Side-chain requirements of a nanobody against an antibiotic biosynthesis monooxygenase

A site built largely from loops poses a mixed chemical problem: a binder must cover exposed hydrophobic side chains while leaving partners for the charged groups and backbone atoms between them. The antibiotic biosynthesis monooxygenase from Lichenihabitantaceae presented such a site to a nanobody. All structures and outcomes described here were predicted, and none was measured.

The target sequence was: MALFGIMALCATVSMAQAAEPVTVMTLIDAIPDQFVPQNEEKAQALLKQMNSDTQGEPGLVSFTILRETVHPNHFALLELWKSEGDFAKHLEAVHTRKFRNDLQPLIGSPYDTIVTTAMQ

The starting nanobody was: QVQLQESGGGLVQAGGSLRLSCAASGRTSGIKVVGWFRQAPGKEREFVAAVLWDDGITYYADSVKGRFTISRDNAKNTVFLQMNSLKPEDTAVYYCAGYILDTSSPPKRFTTYWGKGTQVTVSS

The two are predicted to dock like this:
Amino acid sequence: MALFGIMALCATVSMAQAAEPVTVMTLIDAIPDQFVPQNEEKAQALLKQMNSDTQGEPGLVSFTILRETVHPNHFALLELWKSEGDFAKHLEAVHTRKFRNDLQPLIGSPYDTIVTTAMQ
Amino acid sequence: QVQLQESGGGLVQAGGSLRLSCAASGRTSGIKVVGWFRQAPGKEREFVAAVLWDDGITYYADSVKGRFTISRDNAKNTVFLQMNSLKPEDTAVYYCAGYILDTSSPPKRFTTYWGKGTQVTVSS
Repeated sequence: MALFGIMALCATVSMAQAAEPVTVMTLIDAIPDQFVPQNEEKAQALLKQMNSDTQGEPGLVSFTILRETVHPNHFALLELWKSEGDFAKHLEAVHTRKFRNDLQPLIGSPYDTIVTTAMQ
Repeated sequence: QVQLQESGGGLVQAGGSLRLSCAASGRTSGIKVVGWFRQAPGKEREFVAAVLWDDGITYYADSVKGRFTISRDNAKNTVFLQMNSLKPEDTAVYYCAGYILDTSSPPKRFTTYWGKGTQVTVSS
């Protein structure tokens, strides 16, 4: 009996649900030290702790902390995750929520997070 | 182009009071913090006080705590420094500075802007 056509169709449906890697950039604008003493140092320490706490999470490919050369109170997080779902679970982690709460008074306003996929 | 303008400086006797004002004008889409700084002849510019715009939290240098009060008027984009119990060592040029959203070039970013300063002289 010929059932070979149905088996090929099931395989193609499974492939259509494969998650795509995401690159995530977060721009962080710390209030300069001149207005709030040691504020930039505190922000940097929180970013380093966030990097450390994120290591080993499922789906993390890389986590990089960047500092702007001209405006050293400006930071960026550059993260590569195997899928948007892995990043979404990272956002729900206890340590991620603590990081967001601890950072908030150092920046005064919400930071920008941009979730992207690669283009051909 | 954001501009900061200080006013209210002048000559005052020791023990007296002055109120400085700093008005922000131009393309001000957002203010995070405004502060006062001062520079005496032959000295480096030093922090005096700052106020966070959204929640009103204030910071003061130890040398002015209890004597100076910073405040803001959000509607007028204006910050004040009430200086009481003035001492000769408070003599300086006082500068207003703000961390203000700059919309003049992409990407938009907060940038530090400085006023031109106002002289405060406290005579003994």

Residues were numbered sequentially along each chain, without an antibody scheme. In the starting model, binder residues Val33, Phe37, Ala50, Ala97, Tyr99 and Thr112 surrounded target Phe35. Each design was made by swapping binder residues in the best design so far, and was compared with it.

The first swap was Tyr59 to Val, in CDR2, where the tyrosine rested against target Val36. The model judged the design less likely to bind. No reliable complex emerged, perhaps because valine was too short to replace the ring.

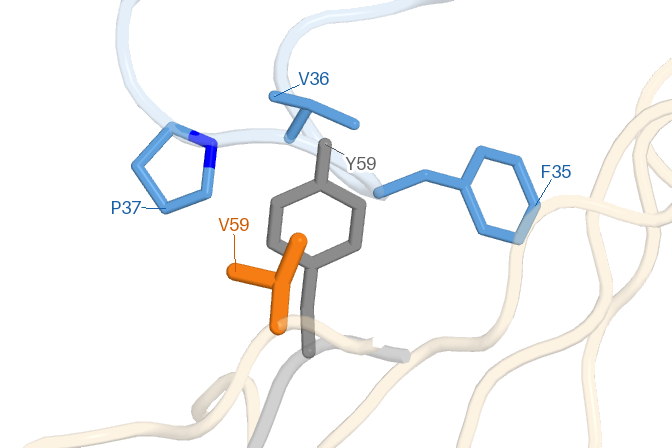
Tyr59 to Val, with the old side chain gray, the new one orange, and target Phe35, Val36 and Pro37 blue. Dashes in these pictures mark polar contacts in a single prediction; only those that persist from model to model count as bonds in the text.

Lys32 to Arg in CDR1 was paired with Gly98 to Arg in CDR3. The lysine lay against target Ile31 and hydrogen-bonded to the Ile107 backbone, while the glycine grazed target Phe35. Predicted binding became less likely. The nanobody could not be placed with confidence, and either bulky arginine might have crowded the site.

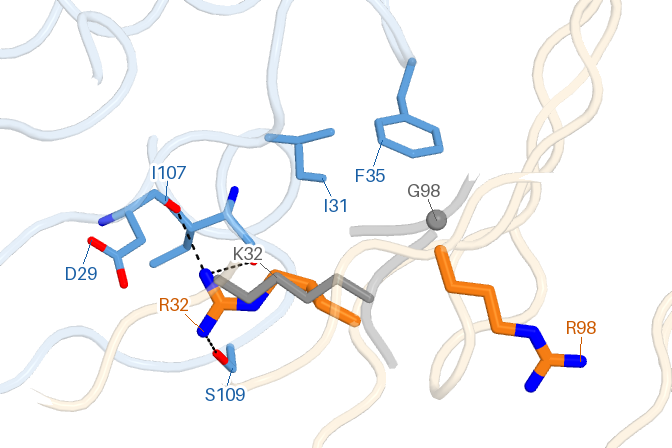
Lys32 to Arg and Gly98 to Arg, with target Ile31, Phe35 and Ile107.

Val34 to Leu enlarged a CDR1 residue that only brushed target Phe35. The modelled chance of binding was about the same, and valine was retained. Leucine made no lasting target contact, suggesting a peripheral position.

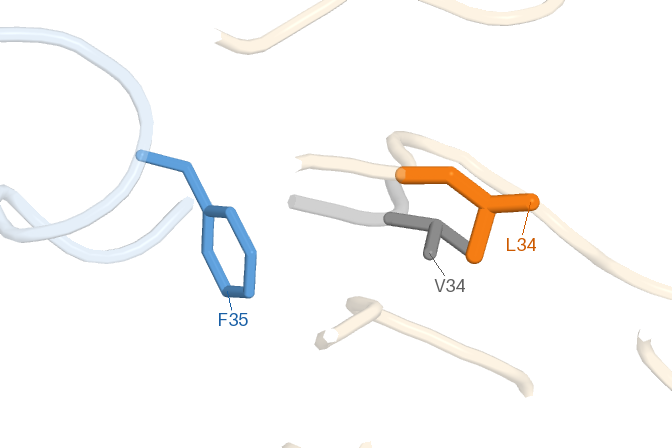
Val34 to Leu, with target Phe35.

One CDR3 design combined Tyr99 to Asn, Arg109 to Lys and Phe110 to Leu. The tyrosine hydrogen-bonded to target Asp29 and Asn73 and lay against Asp29, Pro32 and Phe35; the other two made only marginal contacts. By the model, this design was less likely to bind. It had no dependable pose, possibly because asparagine offered little nonpolar surface.

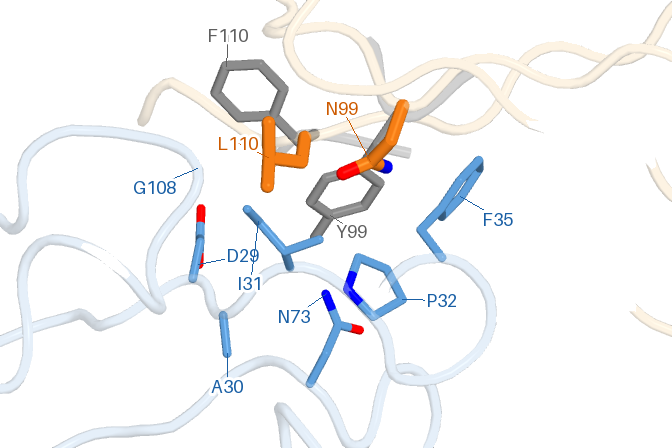
Tyr99 to Asn and Phe110 to Leu, with target Asp29, Pro32, Phe35 and Asn73.

Tyr59 to Lys and Phe110 to Gln replaced the ring on target Val36 and the ring that skimmed target Asp29. Binding was predicted to be less likely. No convincing arrangement was found, so contacts could not show which swap mattered.

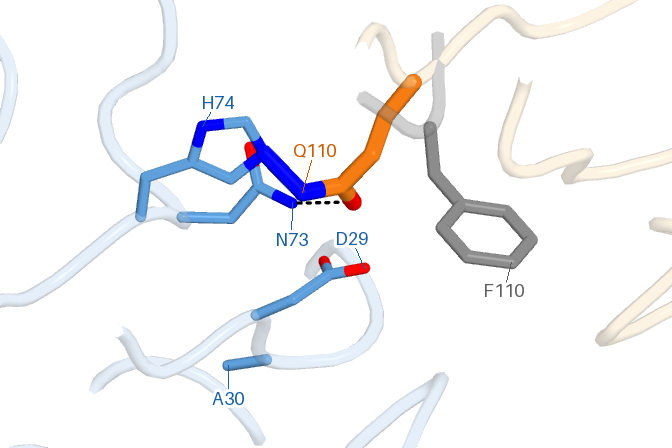
Phe110 to Gln, with target Asp29, Asn73 and His74.

Val33 to Thr in CDR1 came with Tyr59 to Phe, at positions touching target Phe35 and Val36, respectively. The computed likelihood of binding fell. The pose was uncertain, and either adding a hydroxyl beside target Phe35 or removing the tyrosine's could have been responsible.

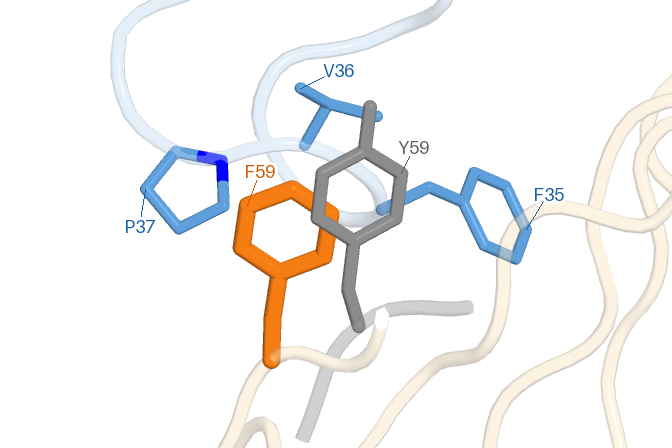
Tyr59 to Phe, with target Phe35, Val36 and Pro37.

Thr112 to Asp put a charge on a CDR3 position lying against target Phe35. The model found binding about equally likely, and threonine stayed. Aspartate hydrogen-bonded to target Gln34, which may have offset the lost packing.

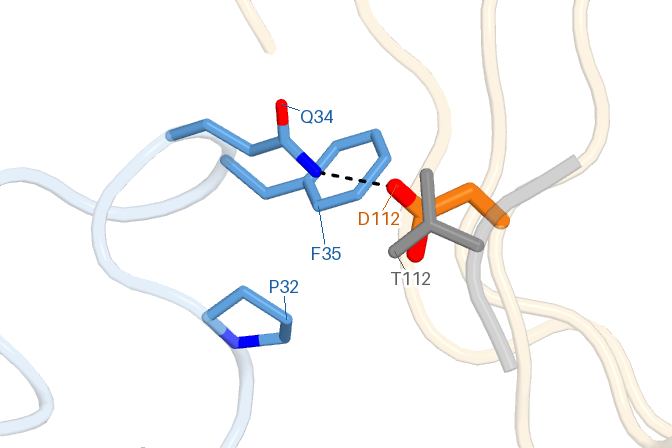
Thr112 to Asp, with target Pro32, Gln34 and Phe35.

Tyr59 to Glu, Tyr99 to Ile and Arg109 to Glu were made together. They altered, respectively, the contact with target Val36, the network around target Asp29 and Phe35, and a glancing approach to target Glu68 and His74. The design was less likely to bind in the model. Without a trustworthy pose, the loss of two rings could not be separated from possible repulsion near target Glu68.

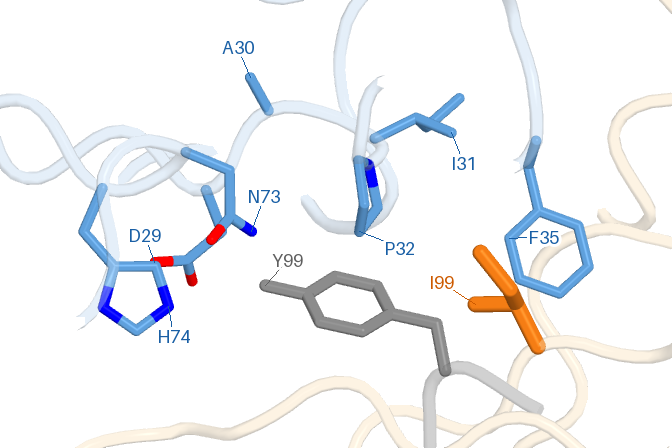
Tyr99 to Ile, with target Asp29, Pro32, Phe35 and Asn73.

Asp54 to Arg and Asp55 to Ser changed two CDR2 residues that had no persistent target contact. The model rated binding more likely, and this became the best design so far. Arg54 reached target Ser109 and Pro110, and binder Val33 gained contact with target Ile31, while Ser55 remained unengaged. The added packing or the removal of negative charge may have helped.

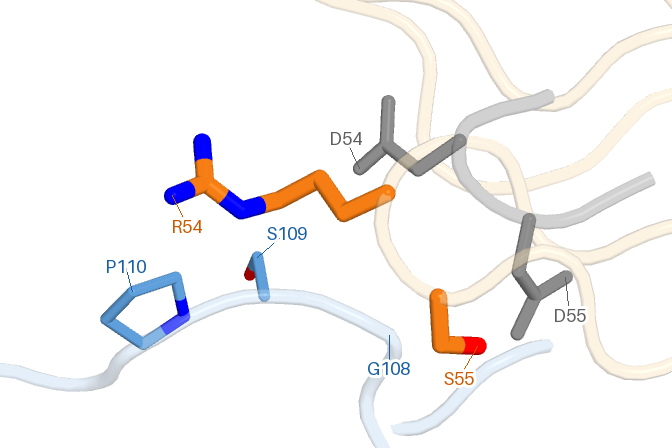
Asp54 to Arg and Asp55 to Ser, with target Gly108, Ser109 and Pro110.

Arg54 to Met, Tyr99 to Leu and Phe110 to Glu followed. The arginine had touched target Ser109 and Pro110, the tyrosine had bonded to target Asp29 and Asn73, and the phenylalanine had just reached that aspartate. Predicted binding became more likely, and all three swaps were carried forward.

Leu99 still covered target Pro32 and Phe35, while Glu110 hydrogen-bonded to target Asn73 and His74 and made a backbone hydrogen bond with His71. Met54 only grazed target Gly108. Binder Ile57 and Tyr59 gained contact with target Pro105, the tyrosine bonding to its backbone, although binder Lys32 lost its bonds to the target backbone. Leucine and glutamate plausibly divided the nonpolar and polar roles of the old Tyr99, but no swap was tested alone.

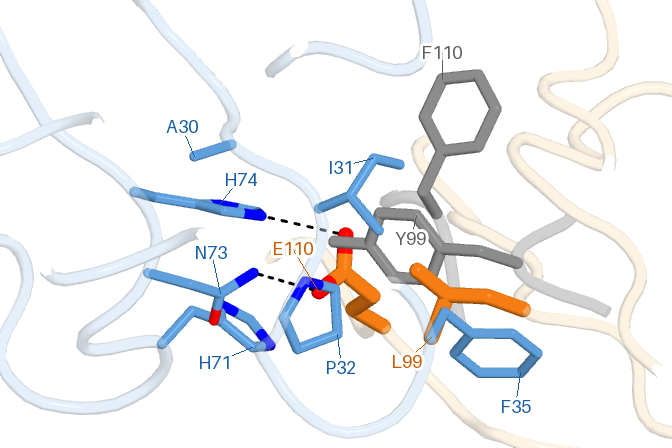
Tyr99 to Leu and Phe110 to Glu, with target Pro32, Phe35, His71, Asn73 and His74.

Leu52 to Phe in CDR2 was joined by Ala97 to Ser and Leu99 to Ile in CDR3. Leu52 sat against target Ile31 and Pro105, and the other two against target Phe35. By the model, binding was far less likely. No reliable complex formed, which could reflect a close-fitting hydrophobic patch intolerant of added bulk, polarity or altered branching.

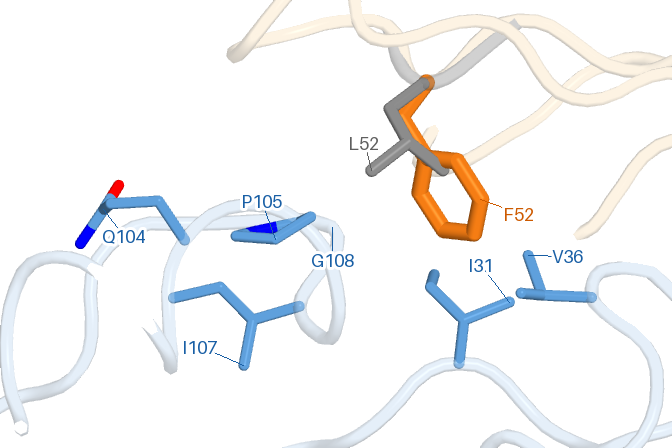
Leu52 to Phe, laid onto the earlier design's pose, with target Ile31 and Pro105.

Ile57 to Phe changed a single CDR2 residue in contact with target Pro105. The design was computed to be more likely to bind and became the best design so far. The ring touched target Gln104 as well as Pro105, so its broader face probably covered this helical segment better.

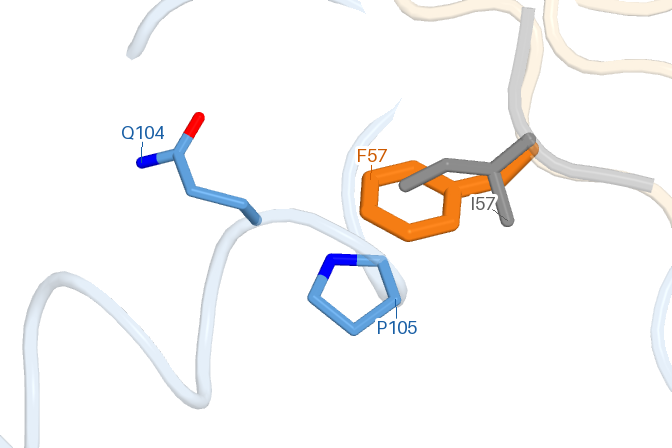
Ile57 to Phe, with target Gln104 and Pro105.

Met54 to Arg restored a charge where methionine brushed target Gly108. The predicted prospect of binding hardly moved, and methionine was kept. Arginine only skimmed target Gly108, Ser109 and Pro110, suggesting that the choice mattered little in this background.

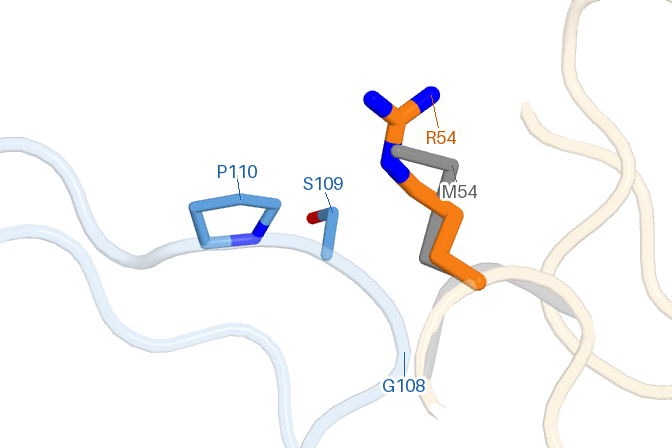
Met54 to Arg, with target Gly108, Ser109 and Pro110.

Ala97 to Met lengthened a small side chain next to target Phe35. The model found the design far less likely to bind. Methionine still touched that ring, but binder Thr112 lost both its contact with it and a hydrogen bond to target Gln34. The extra bulk probably disturbed the fit around the ring.

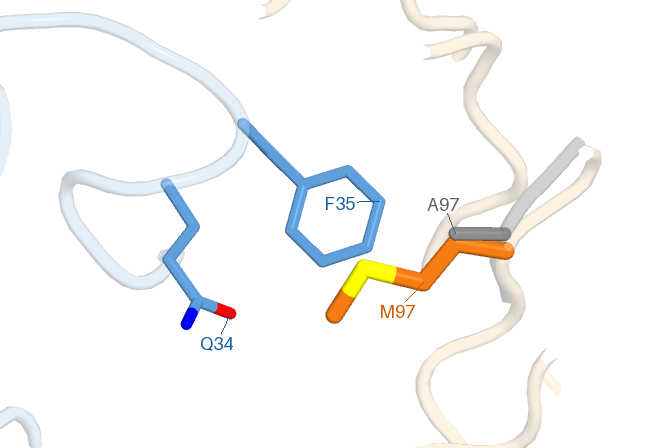
Ala97 to Met, with target Gln34 and Phe35.

Tyr59 to Ile was combined with Lys108 to Arg in CDR3. The tyrosine spanned target Val36 and Pro105, while the lysine formed a salt bridge with target Glu68 and a hydrogen bond to His74. Modelled binding became far less likely. Arg108 kept those partners and added a salt bridge to target Asp29, but Ile59 touched only target Val36, and binder Lys32 lost its packing against target Ser109. Losing the tyrosine's hold on target Pro105 was a plausible, though unisolated, cause.

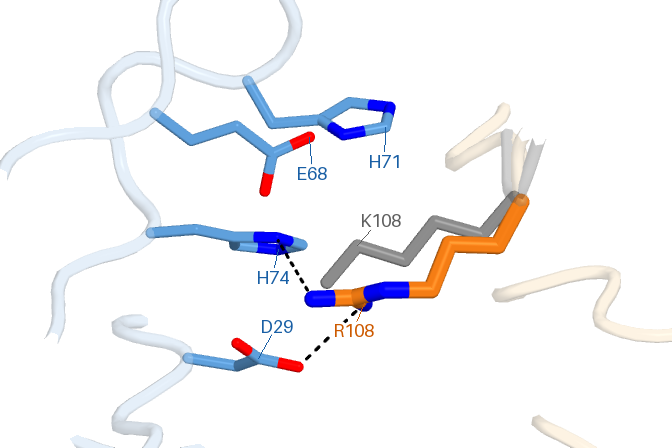
Lys108 to Arg, with target Asp29, Glu68, His71 and His74.

Another design carried Lys32 to Ser, Val33 to Phe and Leu99 to Ile. The lysine by then formed a salt bridge with target Asp29 and a hydrogen bond to Ser109; the valine touched target Ile31 and Phe35, and the leucine target Pro32 and Phe35. The computed chance of binding dropped sharply. With no dependable pose, lost charge pairing and crowding remained conjectures.

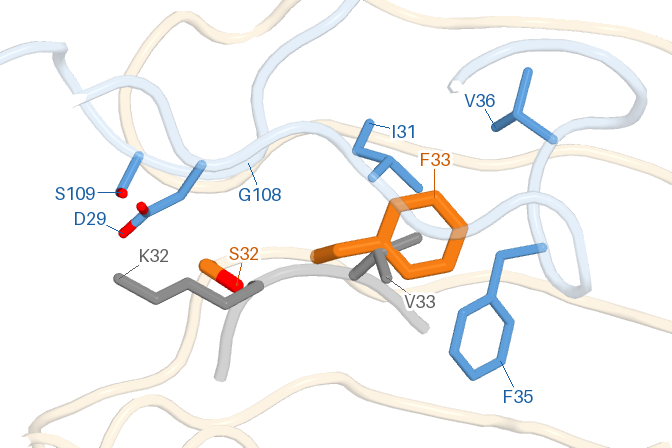
Lys32 to Ser and Val33 to Phe, with target Asp29, Ile31, Phe35 and Ser109.

Lys32 to Tyr and Val33 to Ala altered the same CDR1 contacts, alongside Phe57 to Thr over target Gln104 and Pro105. This design was far less likely to bind, according to the model. Tyr32 lay against target Gly108 and Ser109 without the lysine's polar bonds, Ala33 reached only target Phe35, and Thr57 had no stable partner. Binder Lys108 and Glu110 also lost bonds, suggesting that the disturbance spread to CDR3.

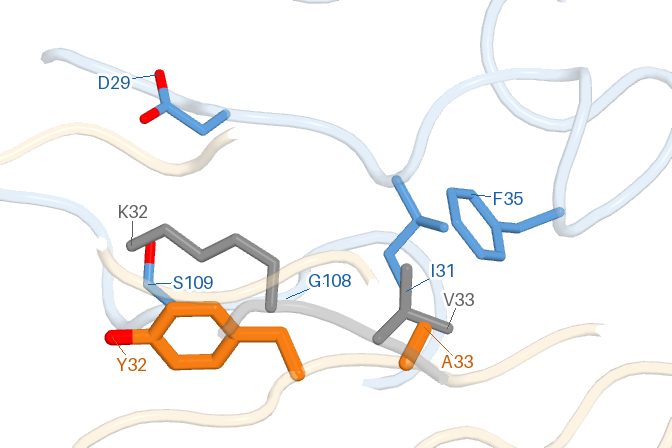
Lys32 to Tyr and Val33 to Ala, with target Asp29, Ile31, Phe35 and Ser109.

Leu52 to Ile, Arg109 to Ser and Thr112 to Asn were tried together. The leucine bridged target Ile31 and Pro105, the arginine grazed target His71, and the threonine engaged target Gln34 and Phe35. Binding was predicted to be less likely. Ile52 kept only target Ile31 and Asn112 only the bond to target Gln34, while the new serine remained marginal. Binder Lys32 also lost its packing against target Ser109, so several small losses probably added up.

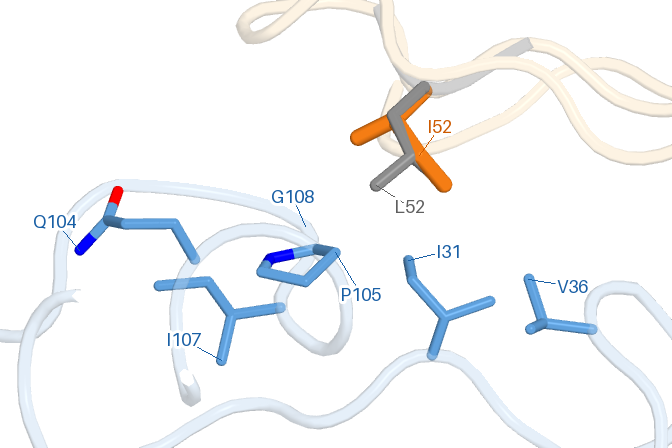
Leu52 to Ile, with target Ile31 and Pro105.

The best design overall carried Asp54 to Met, Asp55 to Ser, Ile57 to Phe, Tyr99 to Leu and Phe110 to Glu. By the model it was far more likely to bind than the start, although its interface was predicted with only moderate confidence.

Its sequence was: QVQLQESGGGLVQAGGSLRLSCAASGRTSGIKVVGWFRQAPGKEREFVAAVLWMSGFTYYADSVKGRFTISRDNAKNTVFLQMNSLKPEDTAVYYCAGLILDTSSPPKRETTYWGKGTQVTVSS

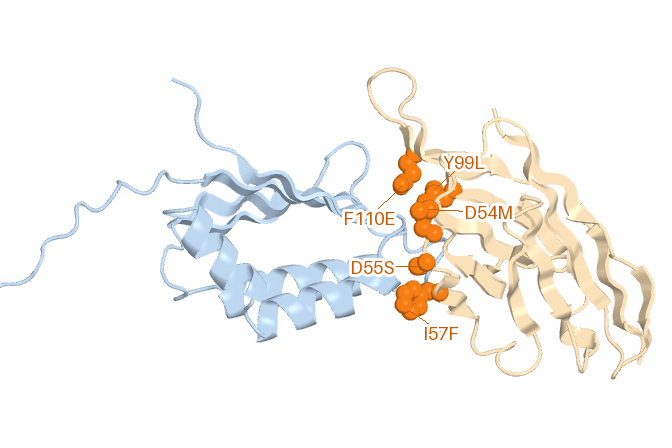
The final complex, with the target pale blue, the binder pale orange and side chains that differ from the start as orange spheres.

The predictions favored a close, largely nonpolar enclosure for target Phe35, formed by binder Val33, Leu99, Thr112, a small Ala97 and framework Phe37 and Phe47. Around target Pro105, they favored binder Leu52, an aromatic ring at position 57 and a tyrosine at 59 that could both pack and hydrogen-bond. At the polar edge, the preferred design paired binder Lys32 and Lys108 with target Asp29 and Glu68, and binder Glu110 with target His71, Asn73 and His74.

Single swaps argued against bulk at binder position 97 and against shortening Tyr59, and every design that replaced this tyrosine fared worse. Combined swaps argued, less specifically, against disturbing binder Lys32, Val33 or Leu52, or placing isoleucine at 99. The model favored polar bonds that accompanied the hydrophobic fit, and showed no gain when they came at its expense.